Biochemist: The target is the Mos1 transposase HTH domain-containing protein from Parelaphostrongylus tenuis.

Target sequence: MELNREQKRLLMISEYKVGTNAADTVRRINEAWDEGTVGKTAVYDNFKEFKAGNERYRFRRRLL

Starting antibody Fv, with heavy (HC) and light (LC) chains each numbered sequentially: VH: EVQLVQSGGDLVQPGGSLRLSCAVSGFTFSFSLMTWVRQAPGRGLEWVSLIGILGNTFYADSVKGRFTISRDNSKNTLYLQMNSLRVEDTAVYYCARTHVTIGSSEMFDYWGQGTLVTVSS VL: DIQMTQSPSALSASVGDRVTITCQASQDISKFLNWYQQKPGKAPKLLIYDASKLHTGVPSRFSGGGSGTDFTFTISSLQPEDIATYYCHQVFGEQTTFGQGTKVELK

Computed backbone of the complex, before any changes:
Amino acid sequence: MELNREQKRLLMISEYKVGTNAADTVRRINEAWDEGTVGKTAVYDNFKEFKAGNERYRFRRRLL
Amino acid sequence: EVQLVQSGGDLVQPGGSLRLSCAVSGFTFSFSLMTWVRQAPGRGLEWVSLIGILGNTFYADSVKGRFTISRDNSKNTLYLQMNSLRVEDTAVYYCARTHVTIGSSEMFDYWGQGTLVTVSS
Amino acid sequence: DIQMTQSPSALSASVGDRVTITCQASQDISKFLNWYQQKPGKAPKLLIYDASKLHTGVPSRFSGGGSGTDFTFTISSLQPEDIATYYCHQVFGEQTTFGQGTKVELK
């Protein structure tokens, strides 16, 4: 079953919100689905966007 | 139609164990964060546990080390394993879908019917 | 932990009345507050998220407002089917917490 763009983005933000780093997020998504489901560039770019957007994430806030 | 159908509630003695189940249909379970919320008789709501899409888990301080949340995506089923049960764990336990978006509150937008767990001598 | 205090604990009102419930957080939680309705013997139902946004299918007589520490929930014209207990719910802290609930009854 192939994931659409919105589903991939949901996976990325759910991992970001709980404090998973970008590299582990790539690995965890591709292990759970199929290899190549998300690329490194897409995950790093989304994480950069989430960080730059100053998102209020309860777990990330505590770490900073 | 979204359904969260719960089972596994029972009467158990203090120190006992019980596993609750929440069978899901009507949405893509594998893409949902899931939560347990409990309500002691005549009292308010208390968050218990959350499991992420990829299996990371979080617990209320009152249940850490005693309860384990898990999921089986092949069966569309959420579980709560409760060990070392205490009288104060007596409650109706609800499962709920946790909806997450960028910049918004996490929200519990679909709920199961609840199952009663009674811990008493 | 972030404590959520609802006021009042209970109220009685007539059909057609405006009902207001308040919720106060022990610290600034921005807009990360939801409202739930729970009827006797049933699971809670999400009404409001992000302090003021109506969840899909929720009647427009329900509204919410506020930010920071002080929040309000309003039913503009109480209907018989609105008899329930209402809970605020903060999702700002790692330990998400509910208010103690406000029971709304008919006069």

Every structure and binding outcome here is a prediction, with no measurement behind it.

How does the mutant combining HC I53R and LC F32Y fare?

Structural biologist: It is predicted to bind worse than the starting design. Originally, HC Ile53 in CDR-H2 rests against target Leu11, and LC Phe32 in CDR-L1 against target Arg56. The mutant cannot be placed reliably. A charge beside leucine may be costly, but either mutation could be responsible.

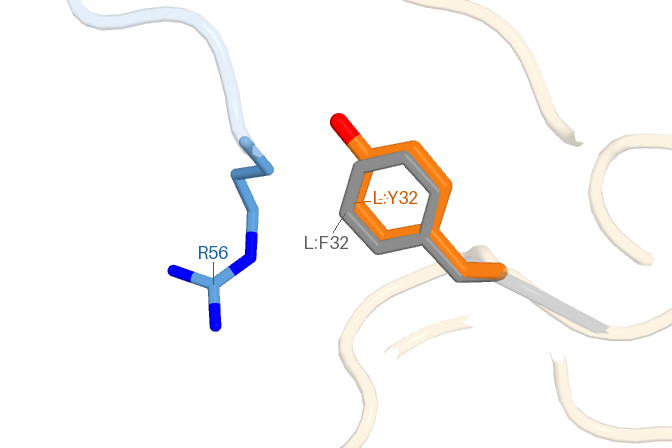
LC F32Y near target Arg56, with the mutant laid onto the earlier pose, the old side chain gray, the new one orange and the target's residue blue. In every panel, a dashed line is a polar contact in that particular model; the text counts only contacts that most of the models share.

Biochemist: What about HC I102Y, in CDR-H3?

Structural biologist: Predicted binding is about the same, so it is not kept. The isoleucine contacts target Ile13 and Phe50, while the tyrosine contacts Phe50 and Glu55, apparently an even trade.

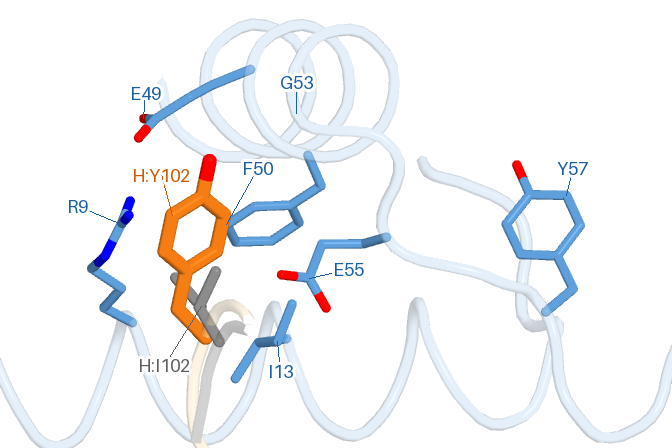
HC I102Y among target residues including Ile13, Phe50 and Glu55.

Biochemist: And HC E106Y, in the same loop?

Structural biologist: That mutant is predicted to bind worse. The glutamate grazes target Lys17 and Arg58, and with tyrosine no dependable binding mode emerges. The negative charge may matter near those basic residues even without close contact.

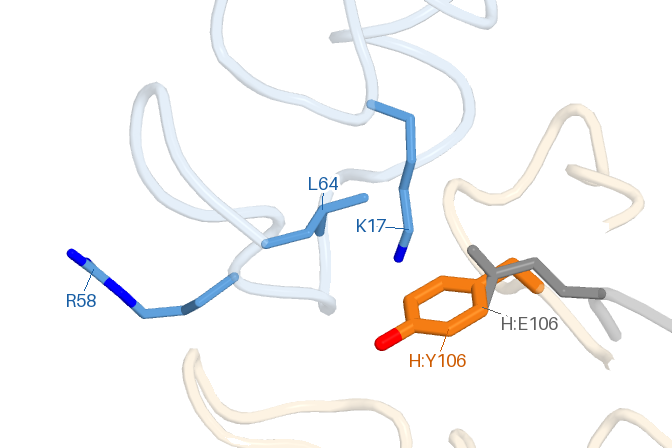
HC E106Y with target Lys17, Arg58 and Leu64.

Biochemist: What does LC F92R do?

Structural biologist: It is predicted to bind about as well. This CDR-L3 phenylalanine leans on target Arg56, whereas the arginine only skims Tyr57, Arg58, Arg60 and Arg61. The antibody shifts and LC Phe32 meets target Tyr57, perhaps compensating.

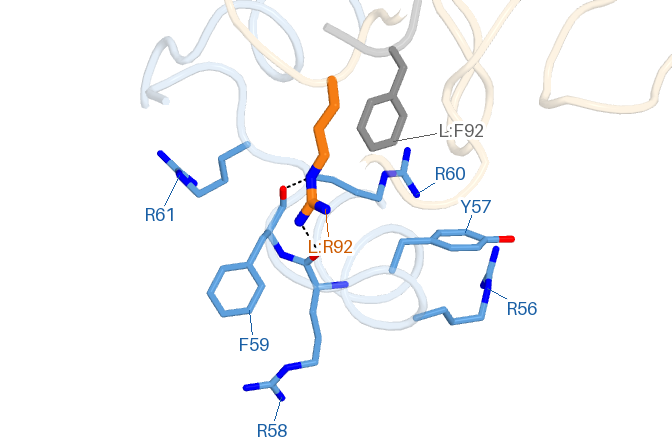
LC F92R beside the target stretch from Arg56 to Arg61.

Biochemist: How about HC F31Y, in CDR-H1?

Structural biologist: It is predicted to bind worse. The phenylalanine nestles among target Leu3, Gln7, Leu11 and Trp33, and the mutant's placement is uncertain. That largely hydrophobic patch may offer no partner for an added hydroxyl.

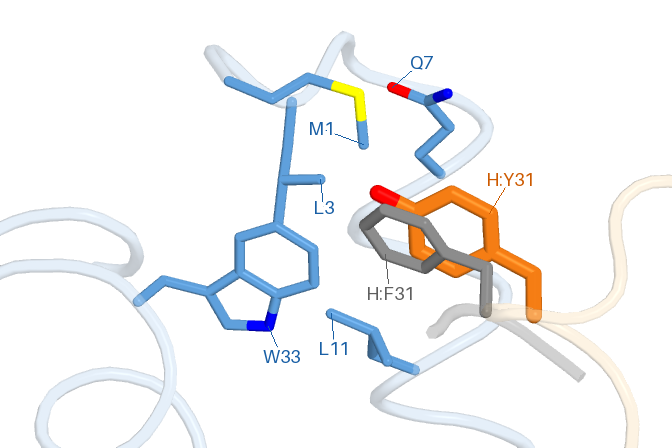
HC F31Y with target Met1, Leu3, Gln7, Leu11 and Trp33.

Biochemist: What happens with HC L33E/G55D?

Structural biologist: The pair is predicted to bind worse. HC Leu33 lightly contacts target Ser14, as HC Gly55 does target Arg28, and the mutant yields no trustworthy complex. Such faint contacts explain little, though burying a charge or losing glycine's flexibility could hurt.

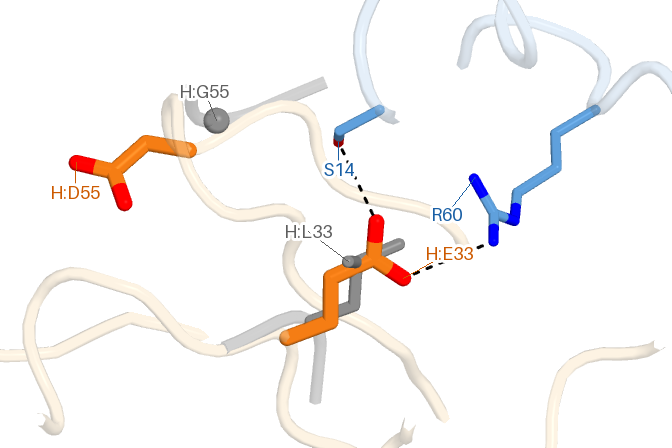
HC L33E/G55D with target Ser14 and Arg60.

Biochemist: And HC V100F with LC T96L?

Structural biologist: Predicted binding hardly changes. In CDR-H3, the valine contacts target Lys17, and phenylalanine adds Leu10, Ile13 and Ser14. However, LC position 96 loses its slight contact with target Arg58, and LC Phe32 and Phe92 both leave target Arg56. Gains and losses may cancel.

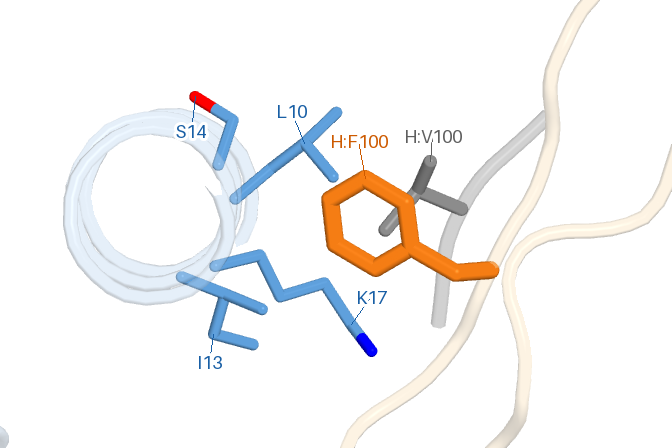
HC V100F with target Leu10, Ile13, Ser14 and Lys17.

Biochemist: What about HC T101E?

Structural biologist: It is predicted to bind much the same, so the starting design remains the best design so far. Both residues make a backbone hydrogen bond to target Lys17, which probably explains why this side-chain swap matters little.

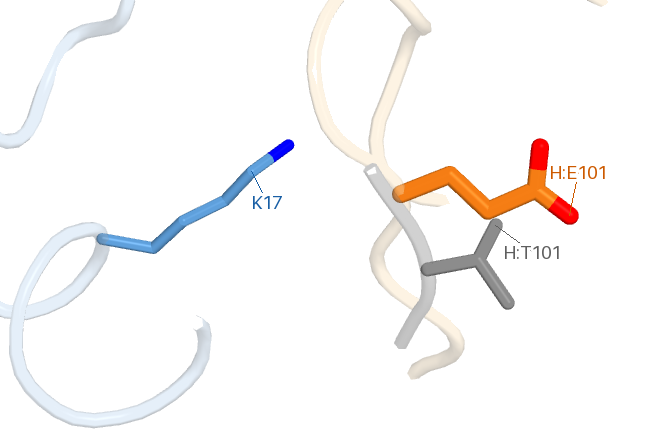
HC T101E beside target Lys17.

Biochemist: How does HC N56K/I102Y fare?

Structural biologist: It is predicted to bind better and becomes the best design so far. In CDR-H2, HC Asn56 only brushes target Glu15, Val18, Thr20 and Arg28, while the lysine lies against Val18 and hydrogen-bonds to its backbone. HC Tyr102 keeps target Ile13 and Phe50 and adds Asn54 and Glu55, although LC Phe92 loses target Arg56. Since HC I102Y alone is neutral, the lysine probably contributes, by itself or together with the tyrosine.

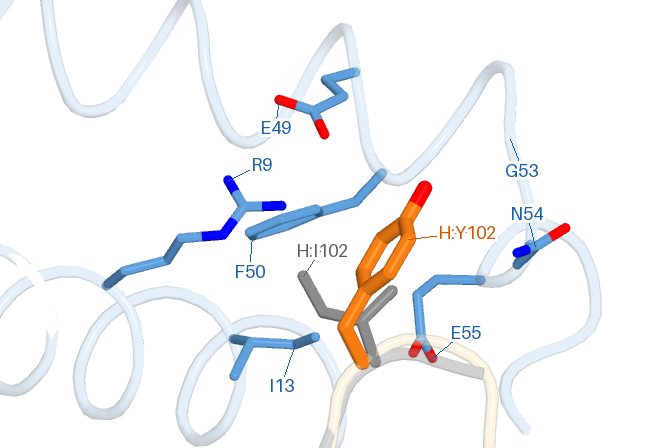
HC I102Y among target residues including Ile13, Phe50, Asn54 and Glu55.

Biochemist: On that background, what does HC S104T do?

Structural biologist: The mutant is predicted to bind worse. This CDR-H3 position keeps its backbone hydrogen bond to target Lys17 and gains Phe50, but the antibody moves. HC Leu33 and Val100 pick up target Ser14 and Ile13, and LC Asp28 forms a salt bridge with target Arg58. Meanwhile, HC Tyr102 loses target Phe50 and HC Thr101 its bond to target Lys17, which may outweigh the gains here.

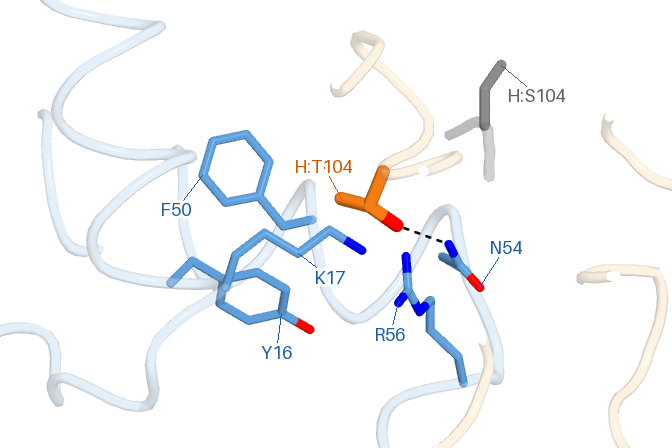
HC S104T, with the old binder laid onto the new pose, near target residues including Lys17 and Phe50.

Biochemist: And HC L54H/F58L, both in CDR-H2?

Structural biologist: That pair is predicted to bind far worse. HC Leu54 fits against target Glu15, Arg28 and Ile29, with a backbone hydrogen bond to Arg28, and HC Phe58 covers target Val18. The mutant has no convincing placement. A polar histidine and a smaller leucine could each spoil the fit.

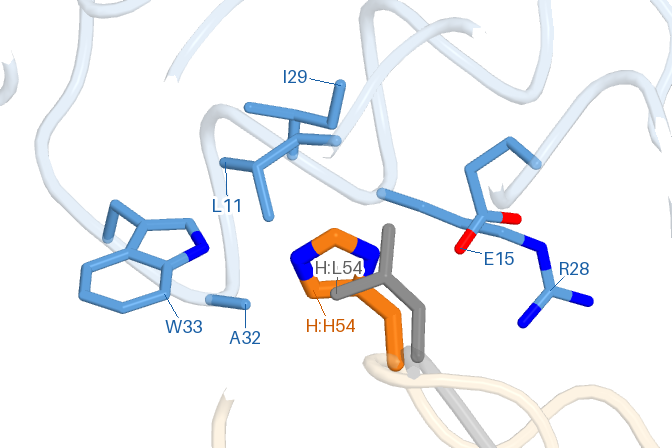
HC L54H among target residues including Glu15, Arg28 and Ile29.

Biochemist: What about HC L54F with LC E94D?

Structural biologist: It is predicted to bind worse. The phenylalanine keeps the leucine's neighbours and adds target Ala32, but the backbone bond to Arg28 disappears, as does that between HC Thr101 and target Lys17. New contacts elsewhere with target Ser14 and Arg9 apparently do not compensate. LC position 94 stays peripheral, near target Phe59 and Arg60. The ring may be too bulky, though its effect is not isolated.

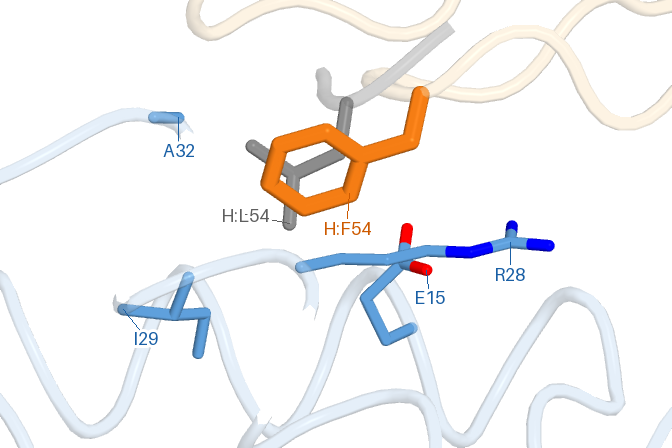
HC L54F with target Glu15, Arg28, Ile29 and Ala32.

Biochemist: How does LC K31R do?

Structural biologist: Predicted binding is essentially unchanged, so the lysine stays. It has no consistent target contact, and arginine only just reaches target Asn54, as one might expect at the interface's edge.

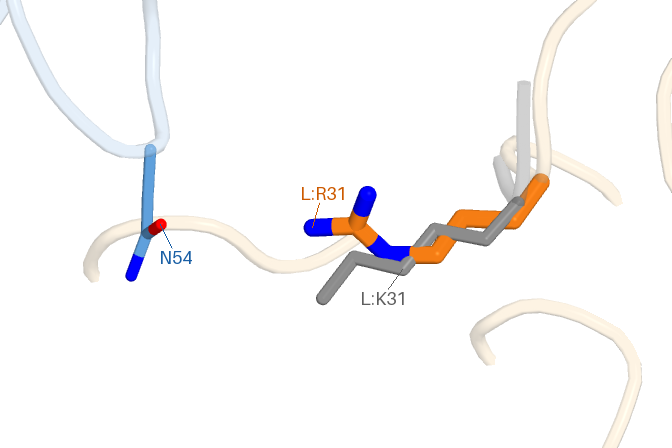
LC K31R near target Asn54.

Biochemist: And HC V100W with LC G93L?

Structural biologist: This mutant is predicted to bind far worse. HC Val100 sits against target Ser14 and Lys17, and LC Gly93 grazes target Phe59. With both enlarged, no reliable complex emerges. Phenylalanine is tolerated at HC position 100 in an earlier mutant, so the trouble may be tryptophan's still greater size or the lost glycine.

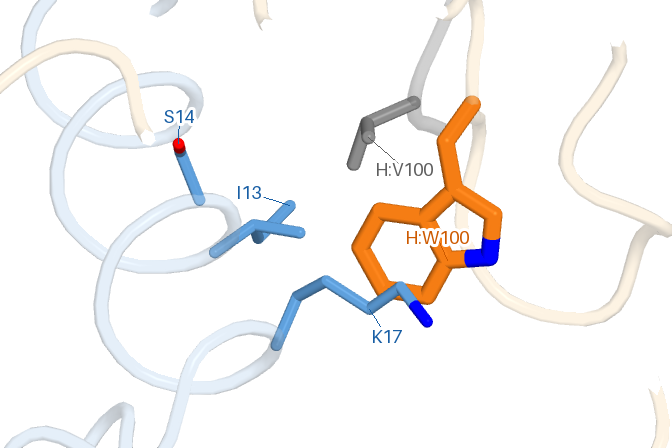
HC V100W with target Ile13, Ser14 and Lys17.

Biochemist: What does LC F32K do?

Structural biologist: It is predicted to bind far better and is carried forward. The phenylalanine rests on target Arg58, whereas the lysine has no lasting target contact. The antibody repositions, bringing HC Leu33 onto target Ser14 and HC Leu50 onto target Lys17 and Val18. HC Lys56 loses its hydrogen bond to target Val18, and HC Val100 and Thr101 release target Lys17. Replacing the ring with a positive charge may free the heavy chain to settle more favorably, but that is an inference.

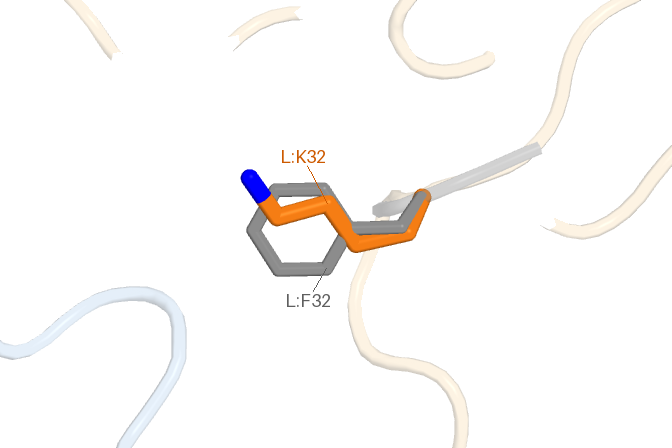
LC F32K, with the old binder laid onto the new pose and no target residue close enough to draw.

Biochemist: From there, how about HC L54M/Y102R?

Structural biologist: It is predicted to bind worse. Methionine retains the leucine's contacts with target Leu11, Glu15, Arg28, Ile29 and Trp33, but not the backbone bond to Arg28. HC Tyr102 now lies along target Arg5, Glu6 and Arg9, with a backbone bond to Arg9, and arginine exchanges all that for a salt bridge to Glu6. Either loss could be responsible, even though HC Ile53 gains target Leu10.

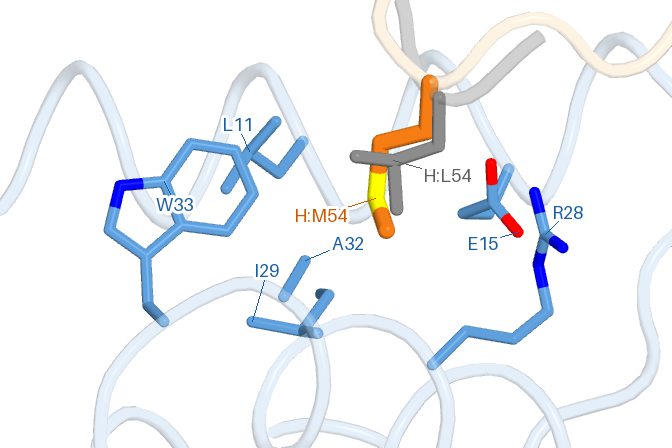
HC L54M among target residues including Leu11, Glu15, Arg28, Ile29 and Trp33.

Biochemist: And HC S104T with LC D28Y?

Structural biologist: Together they are predicted to bind better, and both are kept. HC Ser104 hydrogen-bonds to target Arg9, while threonine, with its extra methyl, settles against Phe50. In CDR-L1, LC Asp28 has no stable contact, and tyrosine brushes target Tyr57 and Arg58. HC Leu54 loses target Trp33, and HC Phe58 loses target Val18. Since HC S104T alone is unfavorable earlier, the difference may come from the new pose or from LC Tyr28.

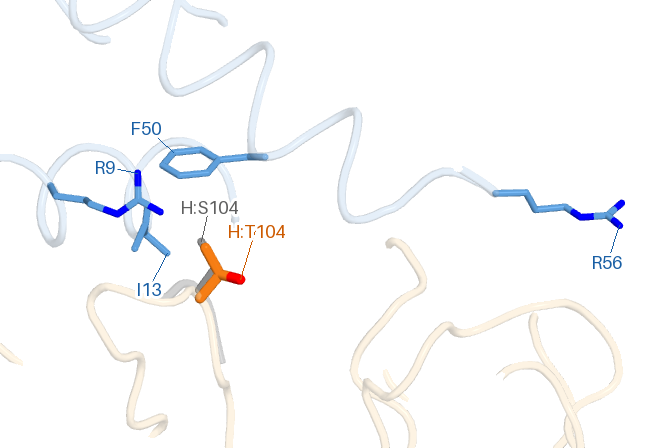
HC S104T with target Arg9, Ile13, Phe50 and Arg56.

Biochemist: Which design is best overall?

Structural biologist: The one carrying HC N56K/I102Y/S104T and LC D28Y/F32K. It is predicted to bind far better than the start, with a confidently modelled interface.

Final sequence: VH: EVQLVQSGGDLVQPGGSLRLSCAVSGFTFSFSLMTWVRQAPGRGLEWVSLIGILGKTFYADSVKGRFTISRDNSKNTLYLQMNSLRVEDTAVYYCARTHVTYGTSEMFDYWGQGTLVTVSS VL: DIQMTQSPSALSASVGDRVTITCQASQYISKKLNWYQQKPGKAPKLLIYDASKLHTGVPSRFSGGGSGTDFTFTISSLQPEDIATYYCHQVFGEQTTFGQGTKVELK

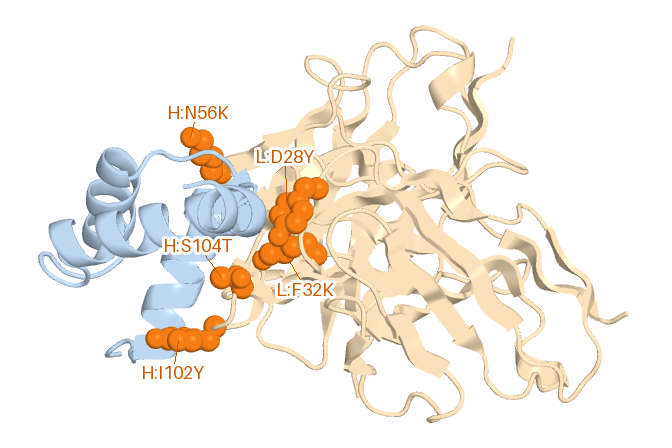
The whole final complex, with the target pale blue, the binder pale orange and side chains that differ from the start as orange spheres.

Biochemist: So what does this target want from a binder?

Structural biologist: The predictions favor a largely hydrophobic heavy-chain surface. HC Phe31 meets target Gln7, Leu10, Leu11 and Trp33, while HC Leu33, Leu50, Ile53 and Val100 line the target helix from Leu11 to Val18. HC Leu54 combines nonpolar contact with a backbone bond to target Arg28.

Around that core, they favor HC Lys56 against target Val18, HC Tyr102 along target Arg5, Glu6 and Arg9, and an acidic HC Glu106 forming a salt bridge with target Lys17. In this pose, HC Thr104 meets target Phe50. The light chain touches less, mainly through LC Phe92 on target Asn54, and lysine is favored over phenylalanine at LC position 32.

The predictions disfavor tyrosine at HC positions 31 and 106. Less certainly, because the mutations come in pairs, they also disfavor replacing HC Leu54, adding charge at HC positions 33, 53 or 55, and putting tryptophan at HC position 100.